# Editing an antibody against a bacterial DUF3108 protein

The target is a bacterial DUF3108 domain-containing protein: MKYCWTITMVLTLASTLVWAQAKDFGDEPLYDFVCGYYQVIGRLPDSDQLYSGKVEFKLSGNQLEVVRLIGKHRVKGIGRIETATPDKIKVLRVHFRSKDKDYEATYLIGSDLDNHGRLTGYVYLKGGGTKAPGLEALFIEQKGVEGIPRR

The starting binder is an antibody Fv: VH: EVQLVESGGGLVQPGGSLRLSCAASGFTFSSYDMNWVRQAPGKGLEWVSYIDKNGLNIYYADSVKGRFTISRDNAKNSLYLQMNSLRAEDTAVYYCARDNILRDDGFLTGGMDYWGQGTLVTVSS VL: DIVMTQSPLSLPVTPGEPASISCRSSQSLLDSYGDSLLDWYLQKPGQSPQLLIYLVSKRYSGVPDRFSGSGSGTDFTLKISRVEAEDVGVYYCMQTRDGQTFGQGTRLEIK

Co-folded model of the target and the binder:
Amino acid sequence: MKYCWTITMVLTLASTLVWAQAKDFGDEPLYDFVCGYYQVIGRLPDSDQLYSGKVEFKLSGNQLEVVRLIGKHRVKGIGRIETATPDKIKVLRVHFRSKDKDYEATYLIGSDLDNHGRLTGYVYLKGGGTKAPGLEALFIEQKGVEGIPRR
Amino acid sequence: EVQLVESGGGLVQPGGSLRLSCAASGFTFSSYDMNWVRQAPGKGLEWVSYIDKNGLNIYYADSVKGRFTISRDNAKNSLYLQMNSLRAEDTAVYYCARDNILRDDGFLTGGMDYWGQGTLVTVSS
Amino acid sequence: DIVMTQSPLSLPVTPGEPASISCRSSQSLLDSYGDSLLDWYLQKPGQSPQLLIYLVSKRYSGVPDRFSGSGSGTDFTLKISRVEAEDVGVYYCMQTRDGQTFGQGTRLEIK
Repeated sequence: MKYCWTITMVLTLASTLVWAQAKDFGDEPLYDFVCGYYQVIGRLPDSDQLYSGKVEFKLSGNQLEVVRLIGKHRVKGIGRIETATPDKIKVLRVHFRSKDKDYEATYLIGSDLDNHGRLTGYVYLKGGGTKAPGLEALFIEQKGVEGIPRR
Repeated sequence: EVQLVESGGGLVQPGGSLRLSCAASGFTFSSYDMNWVRQAPGKGLEWVSYIDKNGLNIYYADSVKGRFTISRDNAKNSLYLQMNSLRAEDTAVYYCARDNILRDDGFLTGGMDYWGQGTLVTVSS
Repeated sequence: DIVMTQSPLSLPVTPGEPASISCRSSQSLLDSYGDSLLDWYLQKPGQSPQLLIYLVSKRYSGVPDRFSGSGSGTDFTLKISRVEAEDVGVYYCMQTRDGQTFGQGTRLEIK
């Protein structure tokens, strides 16, 4: 599968993301893990267009509020921890609308234990038709220091 | 203190090219998005181009698309504007301006808070 | 393309009197977060522009409280409660909702 090979180089940093600690007590530890401010670098679906910006995940009830600022374009979204089949891996699923298009992003959680707070994932245009998914890498900023200290 | 200093302006013939530079100091240049704004003699302000801190989100005014190229070198604290196929209507003072996107303000854009002194570009036969 | 229209284009004012400058956009400047993406700048004679107000009503650091901004959507106003001699110059509104576009400018002068 071409997407798997292209992304396998990114996913070779995958770690023991299937943490038993989230299995029996719901997803609260995973929500705590992903919350914070991130720098993002990405590529649009079906495009060579690269972008960078900021993303915030903030817990609100039983889901995440998501704020994305890409260039001068700010949007809100919703995030949830979900189980991705068939591998039964916990992922962060984000939905947002930008420039009249609906997107779904899926981030792998804990893809590199030595790289705290880094999320990597794929971005699809909802409604099908995406031939090559977008890619995103999110790097946590030190301002969100709760939980895990960083340099 | 924060300083932005434009250079590279001058007299050029129509169809010619010119490269503007903006030297930044007094702040962490690589943390800020940057703009070029121009002002024709006796006229108002016209936004020209934007580049984000990583050089990835780049926007142009329609009047310059395909002719002007914005770039930055974060290691040299410098912003550039390559201007090709120049026209008389490109005659203006060109300013570089820092975009104030503050994480501390909760993902708010704060406008262009620091501007250089400008450099004059004259396109004339 | 969003067009920004300022009025008046010329504004003579007696020192100590209030001044009001209007800015209207051809399209709504509201983003999905509920903010209107409009800034105000002042260019004093012989100087580079300076930021006064961002996000309609937020004063930039060091801007006196006699400057205030208001409005939402398509209609915006900059007010100066008591004009001082140092306030002379050209005032520009600018939208950042879709691209970036300045108004034509309003020249404020002392009578």

Binder residues are labelled heavy or light, and numbering runs sequentially along each chain. All structures and outcomes here come from a structure prediction model rather than measurement, so real binding may differ.

The site lies mostly on the target's strands. Heavy CDR2 forms hydrogen bonds around target S52, while heavy F107 in CDR3 rests on a patch that includes target V55, V67 and L69. Binder aspartates pair with two positive charges, target K72 and R74. The starting design is the current lead until a mutant improves on it.

## Light T96->N and light R97->L

Light T96 has no stable contact, and light R97 only grazes target H73. What do asparagine and leucine do here?

Prediction: The mutant is expected to bind about as well as the current lead, which stays. Light N96 gains a hydrogen bond to target K72, and light L97 still grazes H73. The new bond may merely replace one with water.

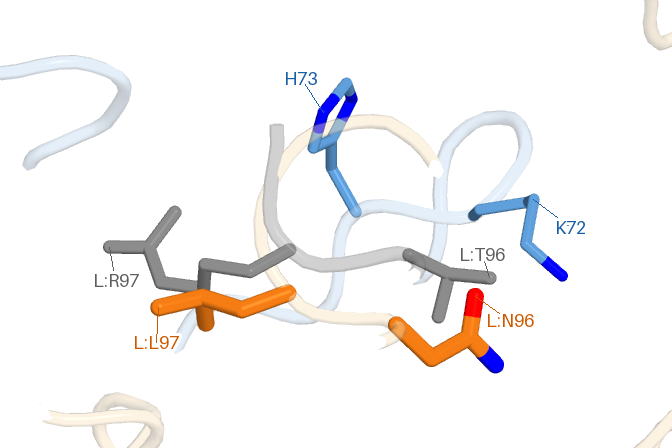
Light T96->N and R97->L beside target K72 and H73, with old side chains gray, new ones orange and target residues blue. Here and below, any dashes link polar atoms that lie close in one sampled model; some don't hold up in repeat predictions, and the text doesn't count them.

## Light Y33->W

Light Y33 lies against target V67, R74 and K76. Does a larger ring change anything?

Prediction: Expected binding is essentially unchanged, so tyrosine stays. Tryptophan keeps those contacts and adds target V75, suggesting that either ring covers this surface adequately.

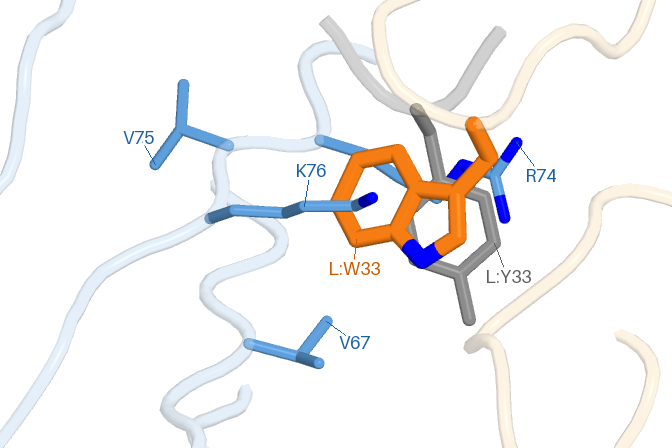
Light Y33->W with target V67, R74, V75 and K76.

## Heavy L56->N and heavy D99->W

Heavy L56 rests on target L50, Y51 and S52, and heavy D99 forms a salt bridge with target K72. How do asparagine and tryptophan compare?

Prediction: This is expected to be a much weaker binder, and it cannot be placed reliably on the target. Giving up both a nonpolar contact and a charge pair is the likely cause, though their shares are unknown.

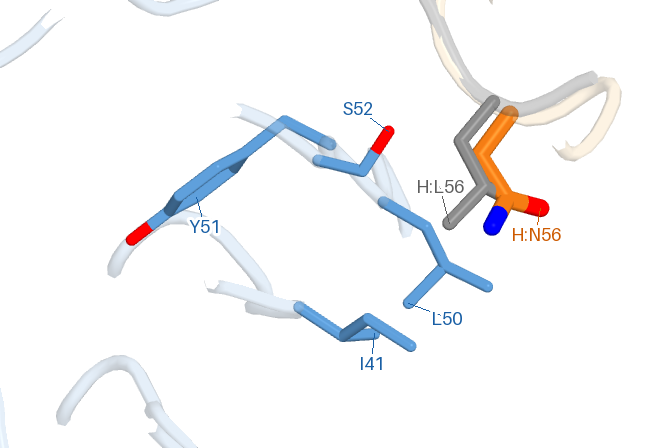
Heavy L56->N, overlaid on the earlier pose, with target I41, L50, Y51 and S52.

## Heavy I101->W and light Y33->R

Heavy I101 brushes target K54 and L69, while light Y33 covers target V67, R74 and K76. What if they become tryptophan and arginine?

Prediction: A far weaker binder is expected, with no dependable pose. Arginine may be repelled by target R74 and K76, or tryptophan may crowd the interface.

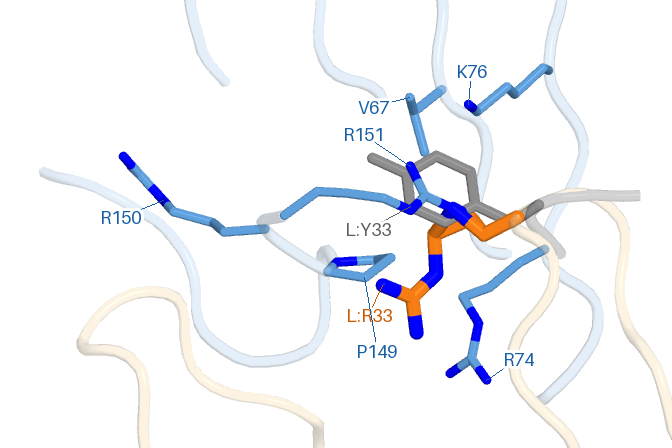
Light Y33->R with target residues including V67, R74 and K76.

## Light D35->H and light Y60->F

Light D35 makes a salt bridge to target R74, and light Y60 has no lasting contact. What follows from histidine and phenylalanine?

Prediction: The mutant is expected to be a weaker binder. Neither new residue holds a contact, the pose shifts, and heavy N54 stops packing against target S52. The missing salt bridge seems the likelier cause.

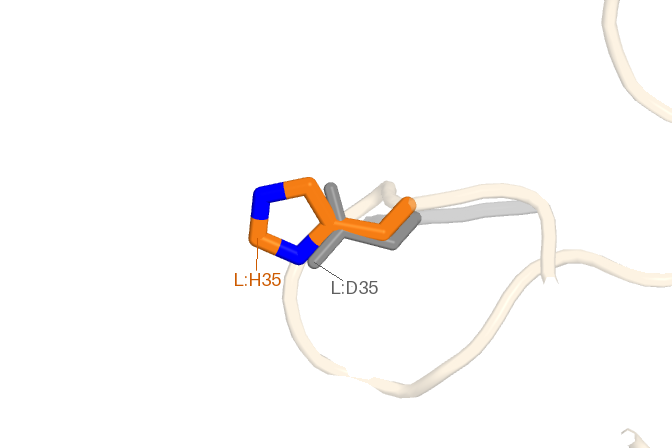
Light D35->H, with the old binder overlaid on the new pose and no target residue near enough to draw.

## Light D35->Y

Here light D35, the partner of target R74, changes alone. How does tyrosine fare?

Prediction: Weaker binding is expected, and the pose is uncertain. Both replacements tried here remove the negative charge, which suggests that target R74 favors an acidic partner.

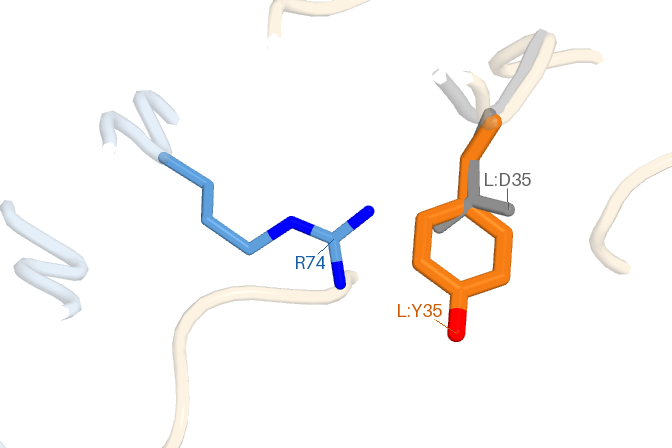
Light D35->Y, overlaid on the earlier pose, with target R74.

## Heavy L56->F and heavy D104->E

Heavy L56 sits against target L50, Y51 and S52, while heavy D104 makes no consistent contact. What happens when both grow, to phenylalanine and glutamate?

Prediction: The pair is expected to make a weaker binder, with no trustworthy placement. The ring may fit leucine's spot poorly, but this mutant cannot separate the edits.

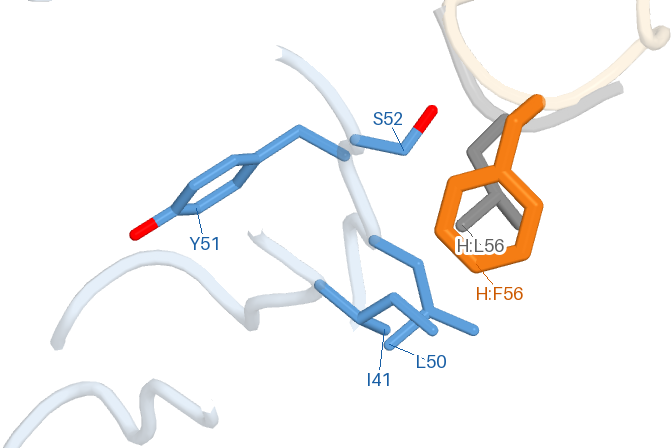
Heavy L56->F with target I41, L50, Y51 and S52.

## Heavy D99->N and heavy L108->F

Heavy D99 pairs with target K72, and heavy L108 leans on target R74. How does the site respond to asparagine and phenylalanine?

Prediction: Binding is expected to weaken. The pose moves, heavy N99 only skims target K72, and heavy F108 finds no stable contact. Lost charge, added bulk or both could be responsible.

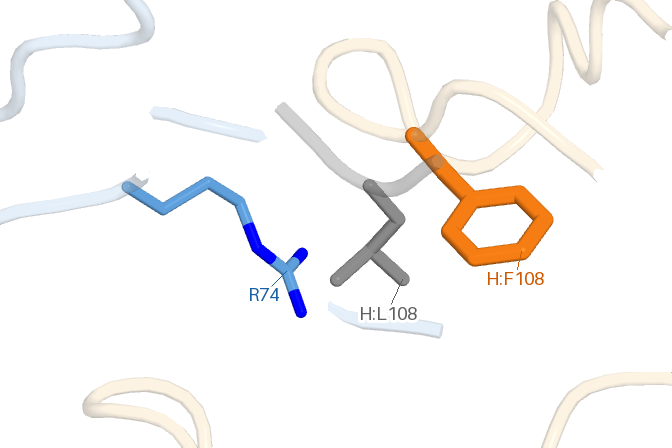
Heavy L108->F with target R74.

## Heavy Y50->G and light Y33->T

Heavy Y50 covers target G71 and K72, and light Y33 meets target V67, R74 and K76. What comes of shrinking them to glycine and threonine?

Prediction: The result is expected to be a much weaker binder, and its pose is unresolved. Small residues probably cannot replace the broad packing surfaces of the two rings.

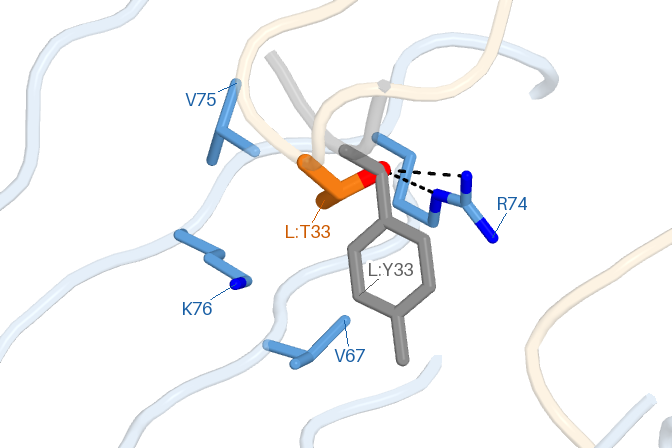
Light Y33->T with target V67, R74, V75 and K76.

## Heavy G106->F

Heavy G106 makes only glancing contact with target R74. What does adding a phenylalanine ring do?

Prediction: This mutant is expected to be a stronger binder and becomes the current lead. Heavy F106 settles against target Y37, K54 and E141, and its backbone hydrogen-bonds to K54. Covering that aromatic ring and those long side chains plausibly outweighs heavy Y50 losing touch with target G71.

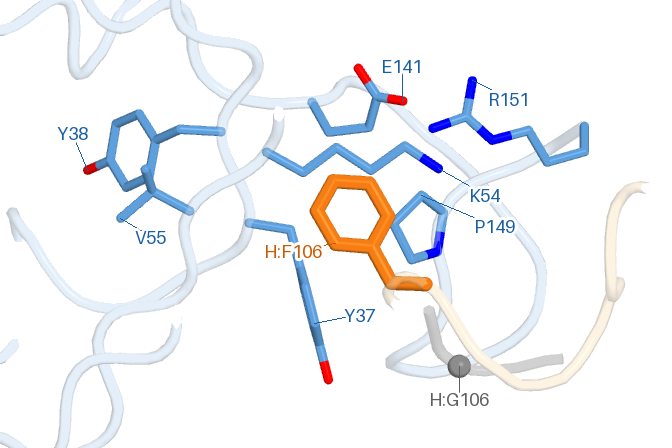
Heavy G106->F, with the old binder overlaid on the new pose, near target Y37, K54 and E141.

## Heavy D105->Y

Neighboring heavy D105 has no persistent contact. What about a ring here too?

Prediction: Tyrosine is expected to give a weaker binder than the current lead. It just reaches target P149, while heavy F106 loses target E141 and heavy F107 loses target Y37. It seems to disturb its neighbors for little return.

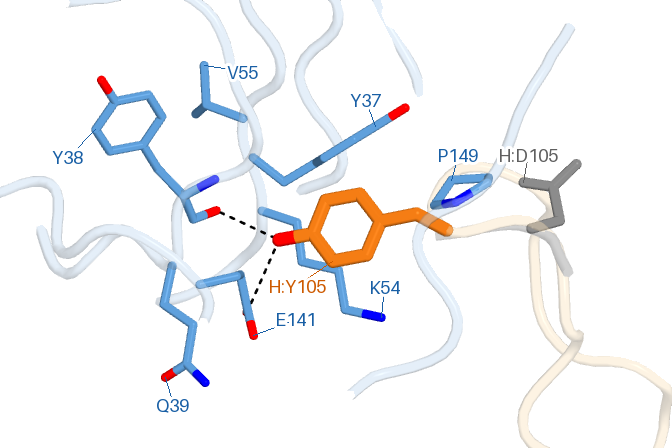
Heavy D105->Y with target residues including Y37, E141 and P149.

## Heavy D52->E and heavy Y59->R

Heavy D52 hydrogen-bonds to target S52, and heavy Y59 lightly touches target I70, G71 and K72. How do glutamate and arginine suit these spots?

Prediction: Much weaker binding is expected, without a reliable pose. The longer acid could upset the local hydrogen bonds, and arginine would bring positive charge near target K72.

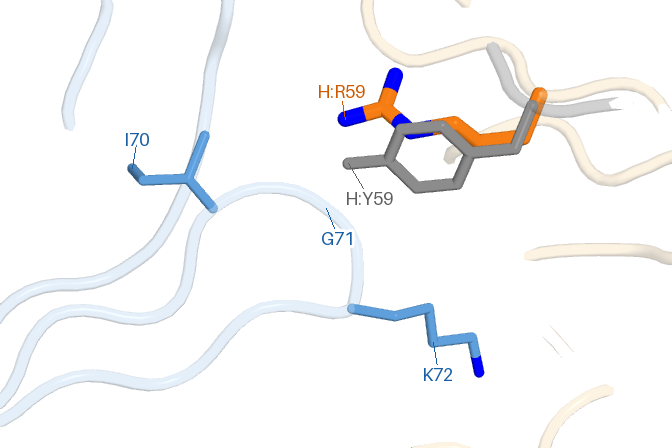
Heavy Y59->R with target I70, G71 and K72.

## Heavy D105->N and light R97->T

Heavy D105 lacks a stable contact, and light R97 brushes target H73. What if both turn neutral, as asparagine and threonine?

Prediction: A stronger binder is expected, and both edits join heavy G106->F in the current lead. Heavy N105 grazes target G147, light T97 holds no contact, and heavy F107 loses target Y37. These contacts do not explain the gain, and neither edit can take sole credit.

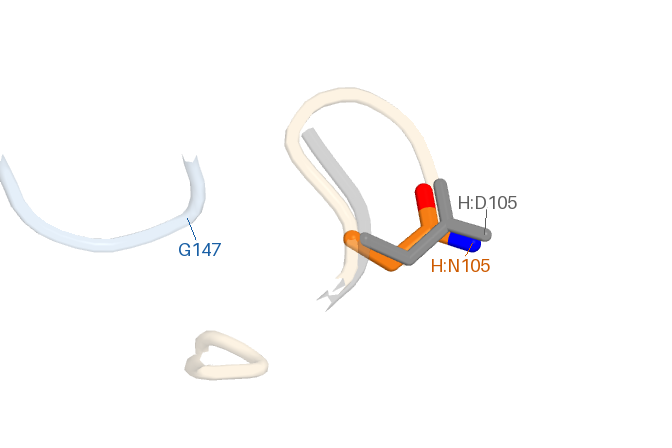
Heavy D105->N with target G147.

## Heavy D104->G

In the current lead, heavy D104 skims target G147. What does removing its side chain do?

Prediction: The glycine mutant is expected to be a weaker binder. It does gain a backbone-to-backbone hydrogen bond with target G147, but extra loop flexibility may cost more than that supplies.

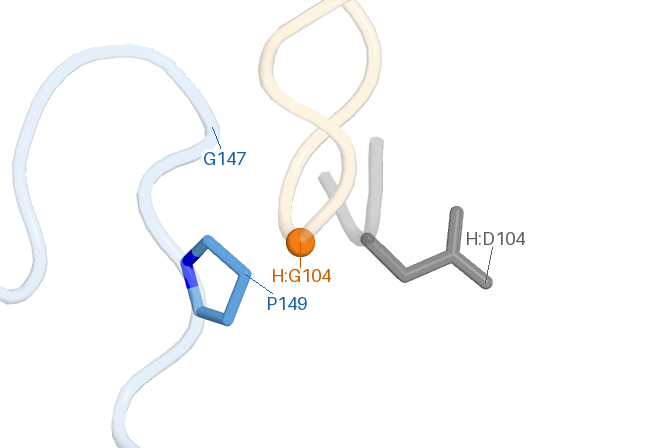
Heavy D104->G with target G147 and P149.

## Heavy D104->E

What if heavy D104, still skimming target G147, instead lengthens to glutamate?

Prediction: Binding is expected to be much the same, and the current lead stands. Heavy E104 has only faint contact with target P149 and R150. This tolerance hints that heavy L56->F was the costly half of the earlier pair, though the background differs.

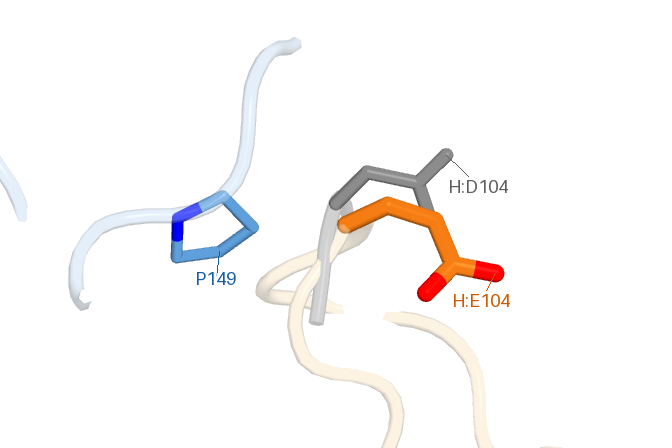
Heavy D104->E with target P149.

## Heavy N57->L

Heavy N57 hydrogen-bonds to the backbone of target S52 and rests on target G71. How does similarly sized, nonpolar leucine compare?

Prediction: It is expected to yield a weaker binder. Leucine packs against target Y51 and I70, and heavy D52 gains packing and a bond to the target S52 backbone, but heavy Y59 loses target G71. The new contacts apparently fail to repay the loss of asparagine's hydrogen bond.

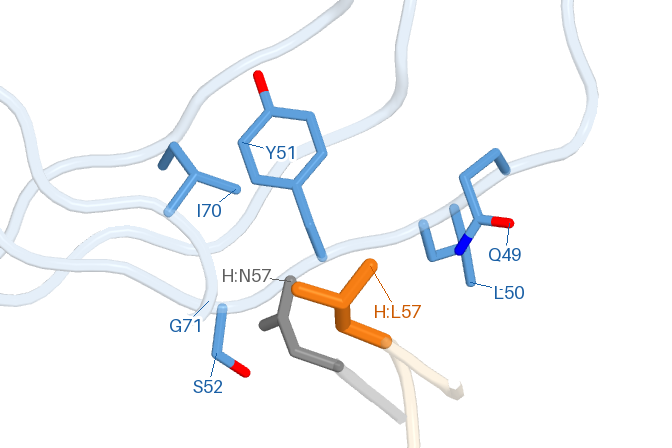
Heavy N57->L with target residues including Y51, S52, I70 and G71.

## Heavy D52->E

Heavy D52, hydrogen-bonded to target S52, now changes alone. Does one extra methylene group matter?

Prediction: The mutant is expected to be a far weaker binder. Glutamate keeps that bond, but heavy K53 loses its hydrogen bond to target Q39, and heavy N54 no longer packs against target S52. The added length probably displaces the loop, and could suffice to explain the earlier result with heavy Y59->R.

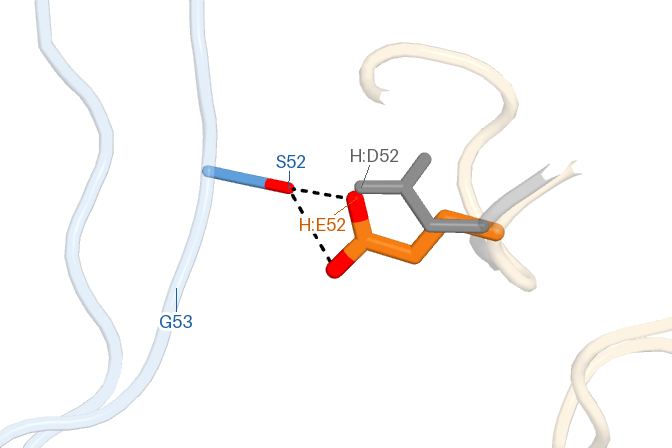
Heavy D52->E with target S52 and G53.

## Heavy G106->F, heavy D105->N and light R97->T together

The best design overall carries these three edits: VH: EVQLVESGGGLVQPGGSLRLSCAASGFTFSSYDMNWVRQAPGKGLEWVSYIDKNGLNIYYADSVKGRFTISRDNAKNSLYLQMNSLRAEDTAVYYCARDNILRDNFFLTGGMDYWGQGTLVTVSS VL: DIVMTQSPLSLPVTPGEPASISCRSSQSLLDSYGDSLLDWYLQKPGQSPQLLIYLVSKRYSGVPDRFSGSGSGTDFTLKISRVEAEDVGVYYCMQTTDGQTFGQGTRLEIK

It is expected to be a much stronger binder than the start, although confidence in its modelled interface is only moderate.

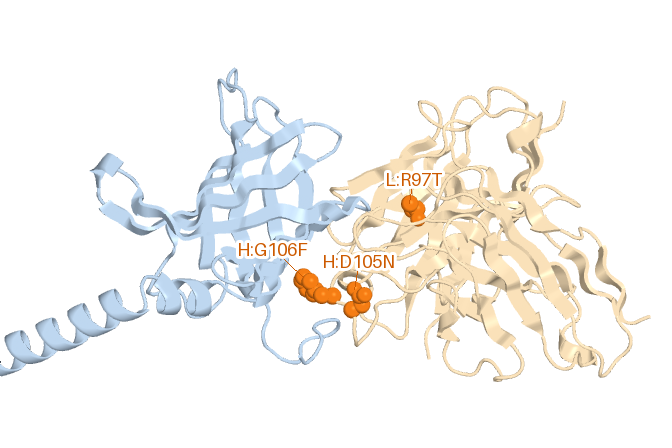
The final complex, with the target pale blue, the binder pale orange and the side chains changed from the start as orange spheres.

## What this target wants

The predictions favor phenylalanine at heavy 106, against target Y37, K54 and E141, the only gain traced to a single edit. Beside it, heavy F107 covers target V55, V67 and L69, and the backbones of heavy L102 and F106 bond to target G147. Neutral heavy N105 and light T97 are favored as a pair.

Around target S52, the predictions prefer short polar side chains: aspartate at heavy 52 and asparagine at heavy 57. Target R74 calls for an acid at light 35, and the nearby light 33 accepts tyrosine or tryptophan. Keeping heavy D99 opposite target K72, along with heavy Y50, L56 and L108, also looks sensible, though that evidence comes only from paired edits.

The predictions argue against lengthening heavy D52, removing the salt bridges, or placing glycine at heavy 104 or tyrosine at heavy 105. More tentatively, they discourage new positive charge near target K72, R74 and K76.